# Shaping a minibinder for a WG repeat-containing protein

The target is a WG repeat-containing protein from Bacteroidota, or possibly one domain of it. Its binding site combines strands rich in aromatic side chains with loops carrying polar, charged and hydrophobic residues.

Target sequence: MKSTYLFTTFIIIGMLSLGCEYTKKHDYLLRTVKGDFNEIGAENGYVNSSGEMVIDYGKYYHCVTDTFRNFAIVYTKSGKIVGIDRGEHELYEVFVYDNGPDPLSDGLFRIVKDGKIGYADRNGSIVIEPIYQCAFPFKEGIAKVSKDCNQLQDGEHYQWESKQWIFINKKGKEITTAN

Starting minibinder, 74 residues: MEPTIDEIKNPEEKEAFELAMRLRRVGFKLNALGPDGSDPALKKERAELKKELRKAQEAGVKFSGLEDLLDSPP

The predicted pose of the binder on its target:
């Protein structure tokens, strides 16, 4: 009997805490667009769940993220691609791949800070600190990276070369490629 | 300190900035298609925008902080 009441009381308290946590996780902003959503150059901003403007049209040149929970990718009016938080603090630049923001690859995308490359997850959290000079996208849990590399121009793309390539897992730990 | 588009007074520099930002939005749309996705019209627009930006750069038009748009890393 005492164990059953303690279990019941603990569940009730836990459910109240879970309910508050669940409610907070659904507080978000939605991208809103003036005119045709698919037109390049259409102004965009963010509204709350009540439809009130929180980030006005034209504050950013482009709003990449459609559902802004705690993290969004935007283009600044100076032409940078950046990650921002709900306070509109610039967290880092997003790695530019083929003129756009680096896409998710194996759940991570590349970020840039102080000219170095790291990786963030879909929520914008830094998973691997920006310490690499060259860093390839993750594929099948592995990325090739270097702290010392050169760029060689190859038409409209660069090639990276290094004598110091390493392979890392999604926790940023160096792994041995057995052969 | 990179200038914003509102701070650019030179008309040729302002036009180059607008083309560069249009190129970034084309790049976003292409990247959103995924590794196997293709859009020949968007690829053509990207090539034409890059061509116009190279002409502006060769003519001495400045678009600071956007030159990496012409030569993409891997």
């Amino acid at each position: 009997m005492k164990s059953t009441y303690l279990f019941t009381t603990f569940i009730i308290i836990g459910m109240l805490s879970l309910g508050c946590e669940y409610t907070k996780k659904h507080d978000y902003l939605l991208r809103t667009v003036k005119g045709d959503f698919n037109e390049i150059g259409a102004e965009n901003g963010y509204v709350n769940s009540s439809g009130e403007m929180v980030i006005d049209y034209g504050k950013y040149y482009h709003c990449v993220t459609d559902t802004f929970r705690n993290f969004a990718i935007v283009y600044t009016k100076s032409g940078k691609i950046v990650g921002i938080d709900r306070g509109e603090h610039e967290l880092y630049e997003v790695f530019v791949y083929d003129n756009g923001p680096d896409p998710l690859s194996d759940g991570l995308f590349r970020i840039v800070k102080d000219g170095k490359i790291g990786y963030a997850d879909r929520n914008g959290s830094i998973v691997i600190e920006p310490i690499y000079q060259c860093a390839f996208p993750f594929k099948e849990g592995i990325a090739k990276v270097s702290k010392d590399c050169n760029q060689l121009q190859d038409g409209e793309h660069y090639q990276w070369e290094s004598k110091q390539w390493i392979f890392i897992n999604k926790k940023g730990k160096e792994i041995t490629t057995a052969n | 300190m990179e200038p914003t588009i509102d701070e650019i007074k030179n008309p040729e520099e302002k036009e180059a900035f607008e083309l560069a930002m249009r190129l970034r939005r084309v790049g976003f749309k292409l990247n959103a298609l995924g590794p196997d996705g293709s859009d020949p019209a968007l690829k053509k627009e990207r090539a034409e925008l890059k061509k116009e930006l190279r002409k502006a750069q060769e003519a001495g038009v400045k678009f600071s902080g956007l030159e990496d748009l012409l030569d993409s890393p891997p």

The binder meets this site through an N-terminal loop, its first helix and a C-terminal tail. All structures and binding effects here are computed, with no experimental measurements behind them. Each variant is built on the running best, initially the starting design, and compared with it.

## Helix positions beside the target's Asn99

What does L23I, in the binder's first helix, do to binding?

Prediction: The substitution is predicted to be deleterious. Leu23 rests against target Asn99, whereas the isoleucine variant cannot be placed reliably on the target. Isoleucine branches closer to the backbone, which may suit this helical position poorly. Leu23 stays.

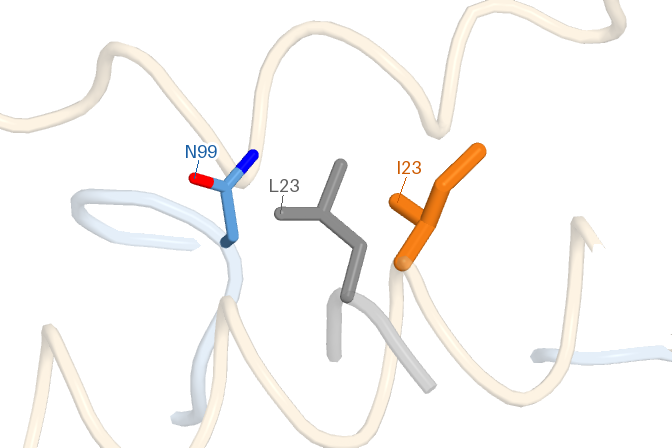
L23I overlaid on the earlier pose near target Asn99, with the old side chain gray, the new one orange and the target blue. Here and below, any dashes link polar atoms that lie close in one sampled model; the discussion ignores those that don't recur across predictions.

How does R46M, in the second helix, fare?

Prediction: The predicted effect is neutral. Both side chains only graze target Asp98 and Asn99, so the positive charge seems dispensable. Elsewhere, binder Arg24 gains contact with target Val96, while the tail loses hydrogen bonds to target Gln153 and Glu156. The running best is unchanged.

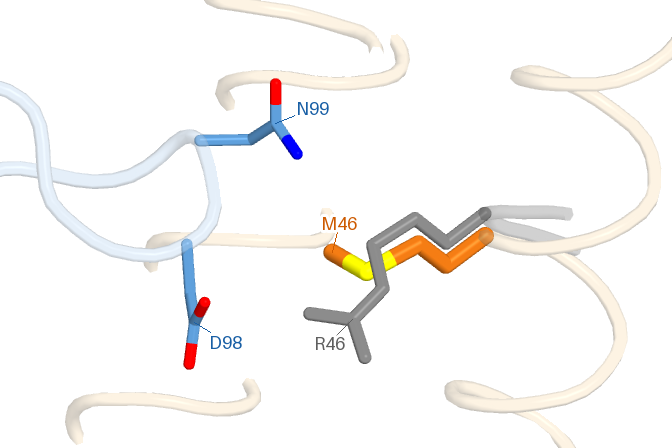
R46M beside target Asp98 and Asn99.

What about R46V at the same position?

Prediction: Valine is predicted to diminish binding. It still brushes target Asn99 but no longer reaches Asp98. So faint a contact explains little, and valine's weaker preference for helices may matter more. Arg46 is kept.

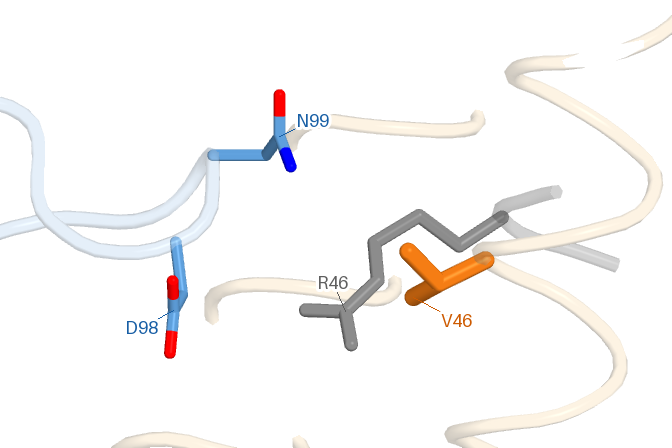
R46V with target Asp98 and Asn99.

## The helical face over the target's Tyr75

What follows from R24M in the first helix?

Prediction: This variant is predicted to be neutral. Arg24 lies against target Tyr75 and Ile81, and its backbone hydrogen-bonds to Tyr75. Methionine preserves all of this, losing only the hydrogen bond to the backbone of target Gly79. A long, flexible chain may therefore count for more than charge. The running best retains Arg24.

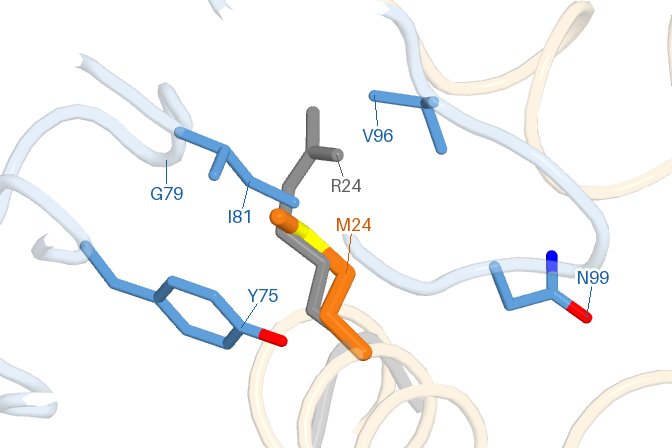
R24M among target Tyr75, Gly79, Ile81, Val96 and Asn99.

What happens when R24D and F28H in the first helix join K50I in the second?

Prediction: The predicted effect is strongly negative, and no dependable bound arrangement emerges. In the running best, Arg24 covers target Tyr75 and Ile81, Phe28 meets target Val64 and Pro101, and Lys50 skims target Asn99. A short acid and a more polar ring plausibly suit these hydrophobic surfaces badly, though no single substitution can be blamed. All are dropped.

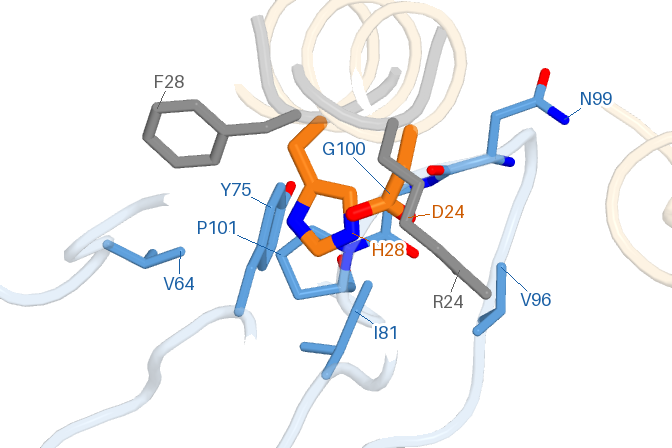
R24D and F28H overlaid on the earlier pose near target Val64, Tyr75, Ile81 and Pro101.

How do M21L, R46H and L66I, in the first, second and third helices respectively, act together?

Prediction: Together they are predicted to diminish binding. Met21 spans target Tyr61, Tyr75 and Gly79, but leucine reaches only Tyr61. His46 gains a hydrogen bond to target Asn99, while Ile66 gives up a faint contact with target Gly79. Reduced packing may outweigh the new bond, although the effects cannot be separated. None is carried forward.

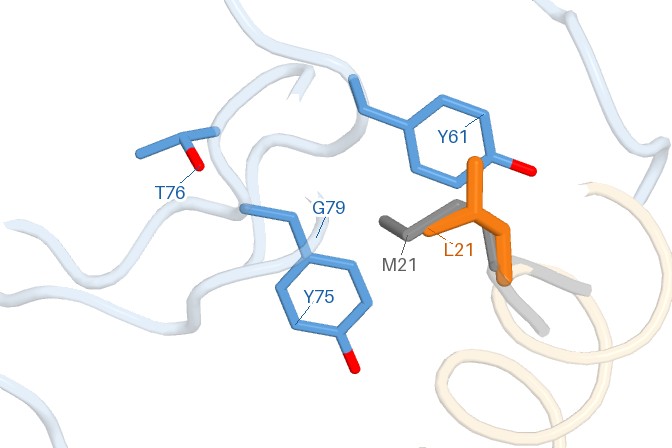
M21L beside target Tyr61, Tyr75, Thr76 and Gly79.

## The C-terminal tail and the middle of the first helix

Does D71N, in the tail, alter binding?

Prediction: Binding is predicted to stay about the same. Asp71 hydrogen-bonds to target Gln153 and leans on target Tyr158. Asparagine keeps both contacts and adds a hydrogen bond to that tyrosine, while binder Arg46 forms a salt bridge with target Asp98. These polar gains may merely repay the cost of displacing water. Asp71 remains.

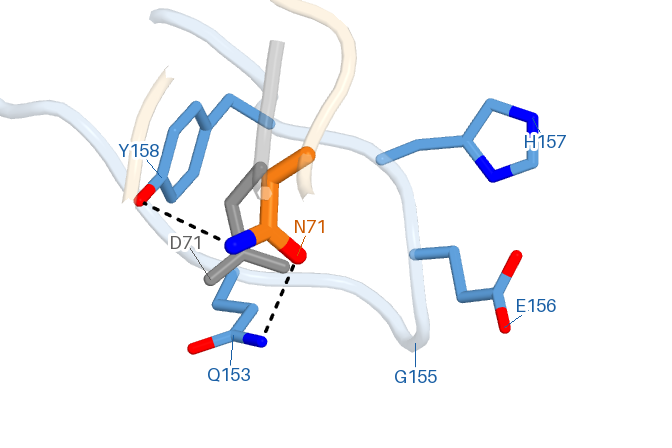
D71N near target Gln153, Glu156, His157 and Tyr158.

Back in the first helix, what is the effect of R24F?

Prediction: Phenylalanine is predicted to be highly deleterious. Arginine's contacts with target Tyr75, Gly79 and Ile81 give way to an uncertain placement of the binder. Since methionine is tolerated, the broad, rigid ring is a likelier cause than the lost charge. The variant is set aside.

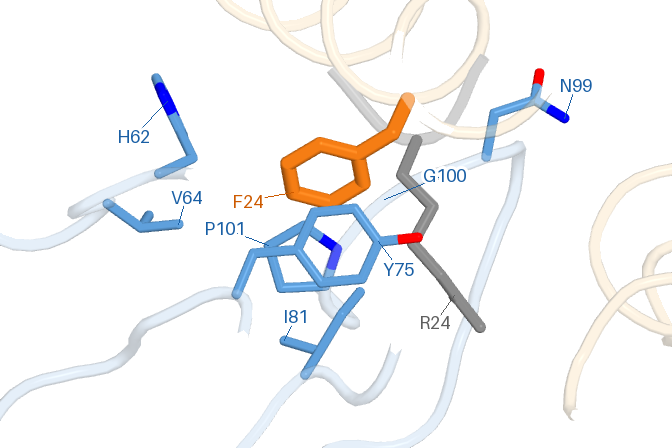
R24F overlaid on the earlier pose among target His62, Val64, Tyr75 and Ile81.

How does the tail respond to P73I?

Prediction: The predicted effect is negative. Pro73 nestles against target Phe95 and Tyr158, and the variant yields no trustworthy complex. Proline restricts the backbone and sits well on aromatic rings, so isoleucine may loosen the tail or fit less closely. Pro73 stays.

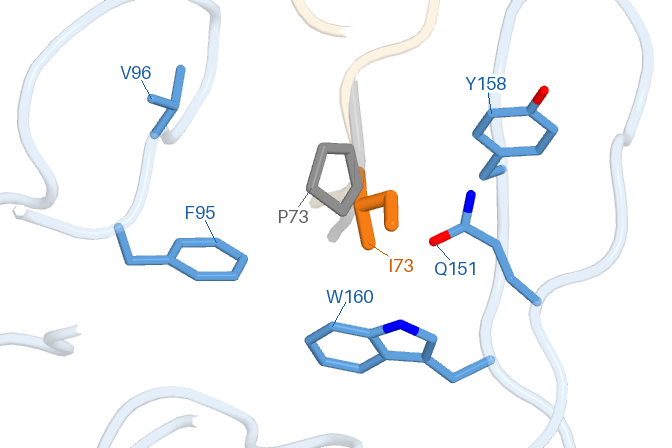
P73I overlaid on the earlier pose near target Phe95, Tyr158 and Trp160.

And what does R24I do in the first helix?

Prediction: It is predicted to diminish binding sharply. No reliable placement shows whether isoleucine can take over arginine's packing on target Tyr75 and Ile81. Taken together, the variants at binder position 24 suggest a need for a long, slender side chain, which hydrophobicity alone cannot meet. The starting design remains the running best.

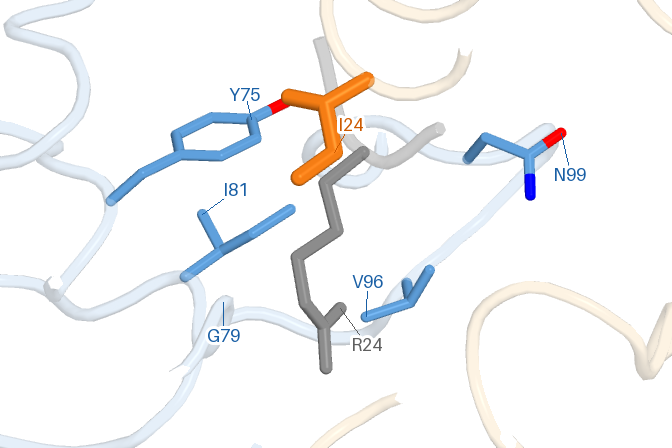
R24I overlaid on the earlier pose beside target Tyr75, Gly79 and Ile81.

## Around the target's Ile40, Val64 and Tyr158

One residue along the helix, what comes of R25Q?

Prediction: Glutamine is predicted to be beneficial. It keeps arginine's packing against target Ile40, His62 and Tyr75, and trades hydrogen bonds to target His62 and the Glu39 backbone for one to the Gly41 backbone. Binder Ile5 and Ser72 also gain contact with target Tyr61 and His157, respectively. An uncharged side chain may settle more easily on this partly hydrophobic patch. This variant becomes the running best.

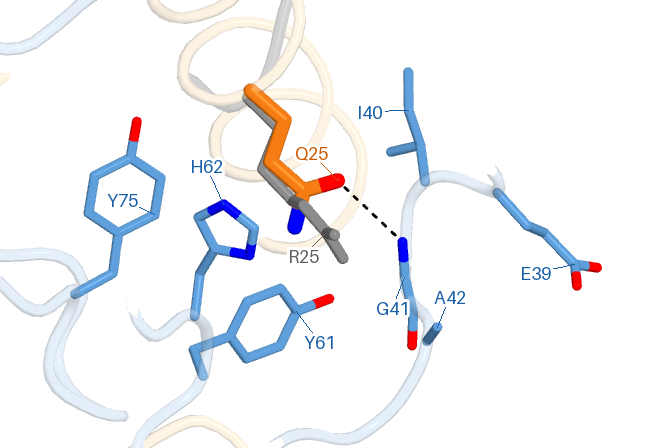
R25Q among target Glu39, Ile40, Gly41, His62 and Tyr75.

What results from R22N and L23V in the first helix, with D68E in the third?

Prediction: The combination is predicted to be strongly deleterious, and its bound position is unresolved. Beforehand, Arg22 contacts target Ile40, Leu23 contacts target Asn99, and Asp68 lightly touches target Val96, Asn99 and Tyr158. Valine branches near the backbone, echoing L23I, but the other substitutions may contribute too. None is kept.

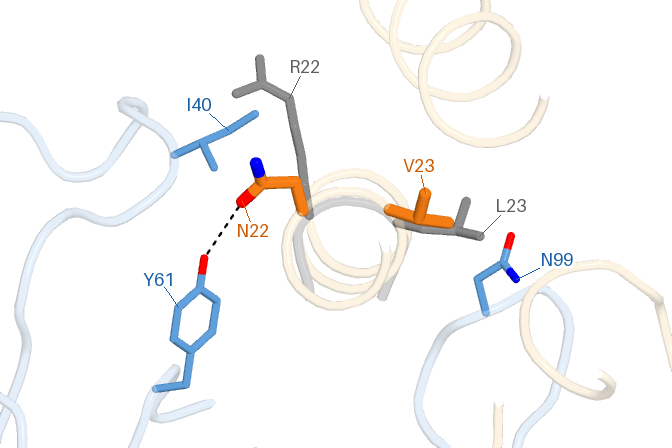
R22N and L23V near target Ile40, Tyr61 and Asn99.

How does the binder fare with F28L in the first helix, G65L in the third and L70P in the tail?

Prediction: This set is predicted to boost binding. Leu28 keeps phenylalanine's contacts with target Val64 and Pro101. Leu65 reaches target Gly79, whereas glycine has no lasting contact. Leu70 only grazes target Glu156, but Pro70 lies against target Gln153, His157 and Tyr158.

Backbone hydrogen bonds shift as well: target Asn99 switches from binder Leu69 to Asp68, and target Glu156 from binder Ser72 to Asp71. Added packing and a stiffer tail may offset binder Asp71 approaching the similarly charged target Asp98. No substitution can take individual credit, and all three join Gln25 in the running best.

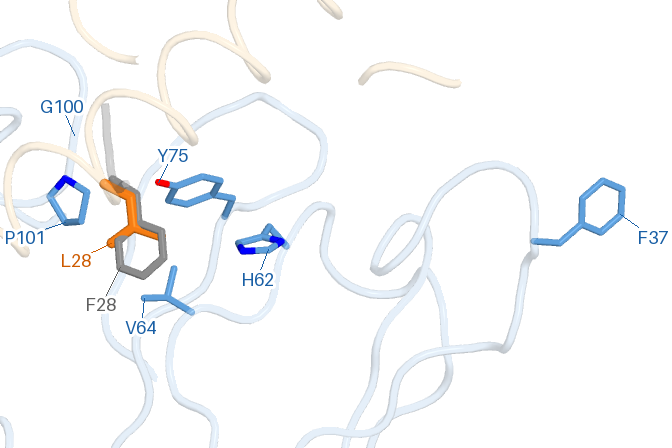
F28L among target Phe37, His62, Val64, Tyr75 and Pro101.

## Contacts with the target's Lys77 and His62

In the N-terminal loop, what does D6Y do?

Prediction: Its predicted effect is negative. Asp6 forms a salt bridge with target Lys77, while tyrosine simply rests against the lysine. The backbone hydrogen bond between binder Ile5 and that lysine also disappears, suggesting that the charge pair helps position the loop. Asp6 is retained.

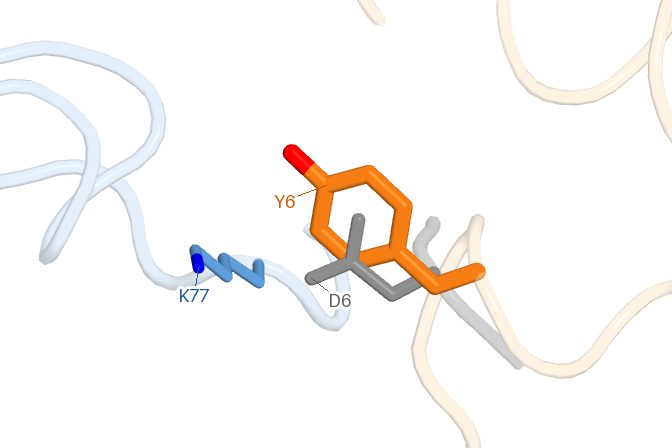
D6Y beside target Lys77.

What does Q25F bring about in the first helix?

Prediction: Phenylalanine is predicted to boost binding. In the current running best, Gln25 has only glancing contact with target Tyr61, His62 and Tyr75. Phe25 presses against target Asn38, Ile40 and His62, and binder Asp68 gains packing on target Val96. The ring, uncharged like glutamine, probably fills this patch more fully. Q25F is carried forward.

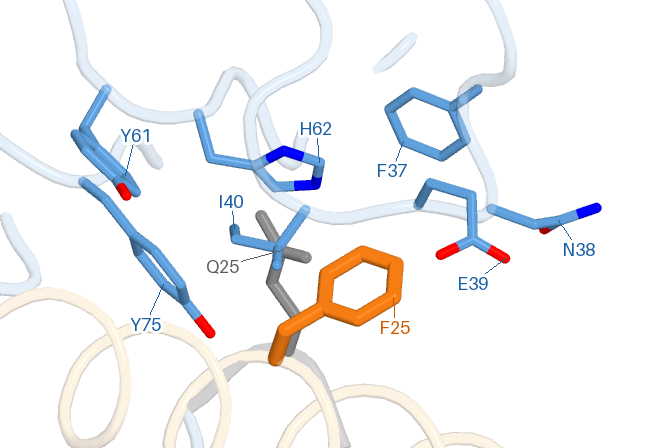
Q25F among target Asn38, Ile40, Tyr61, His62 and Tyr75.

## The whole interface

The best design overall carries R25F, F28L, G65L and L70P relative to the start. Their combined predicted effect is strongly positive, and the interface is modelled with confidence.

Final sequence: MEPTIDEIKNPEEKEAFELAMRLRFVGLKLNALGPDGSDPALKKERAELKKELRKAQEAGVKFSLLEDLPDSPP

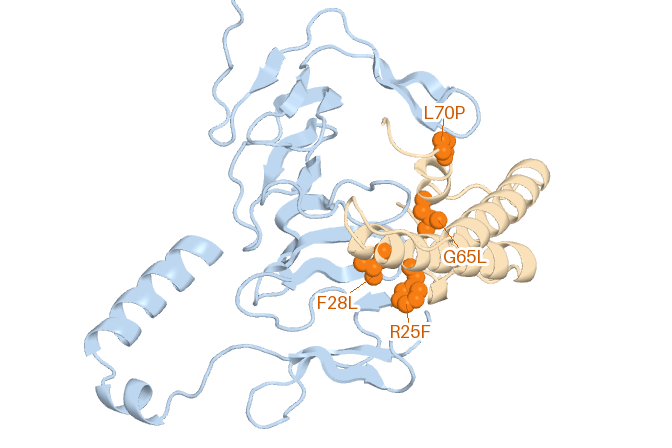
The final complex, with the target pale blue, the binder pale orange and side chains that differ from the start as orange spheres.

The predictions favor an interface built around the binder's first helix. Position 25 does best with an uncharged aromatic ring against target Asn38, Ile40 and His62. Position 24 suits a long, flexible arginine or methionine across target Tyr75 and Ile81. Leucine at 23 meets target Asn99. Methionine at 21 covers target Tyr61 and Tyr75, and a hydrophobic residue at 28 covers target Val64 and Pro101, though neither position is varied alone.

At the binder's ends, the predictions favor an acidic residue at 6 for target Lys77 and proline at 73 near target Tyr158. Proline at 70 is favored in the company of Leu28 and Leu65.

They disfavor branching near the backbone at binder positions 23, 24 and 46, phenylalanine at 24, and the set that puts aspartate at 24 and histidine at 28. Extra polar contacts need not improve predicted binding, so the better guide here is close packing by side chains shaped to each patch.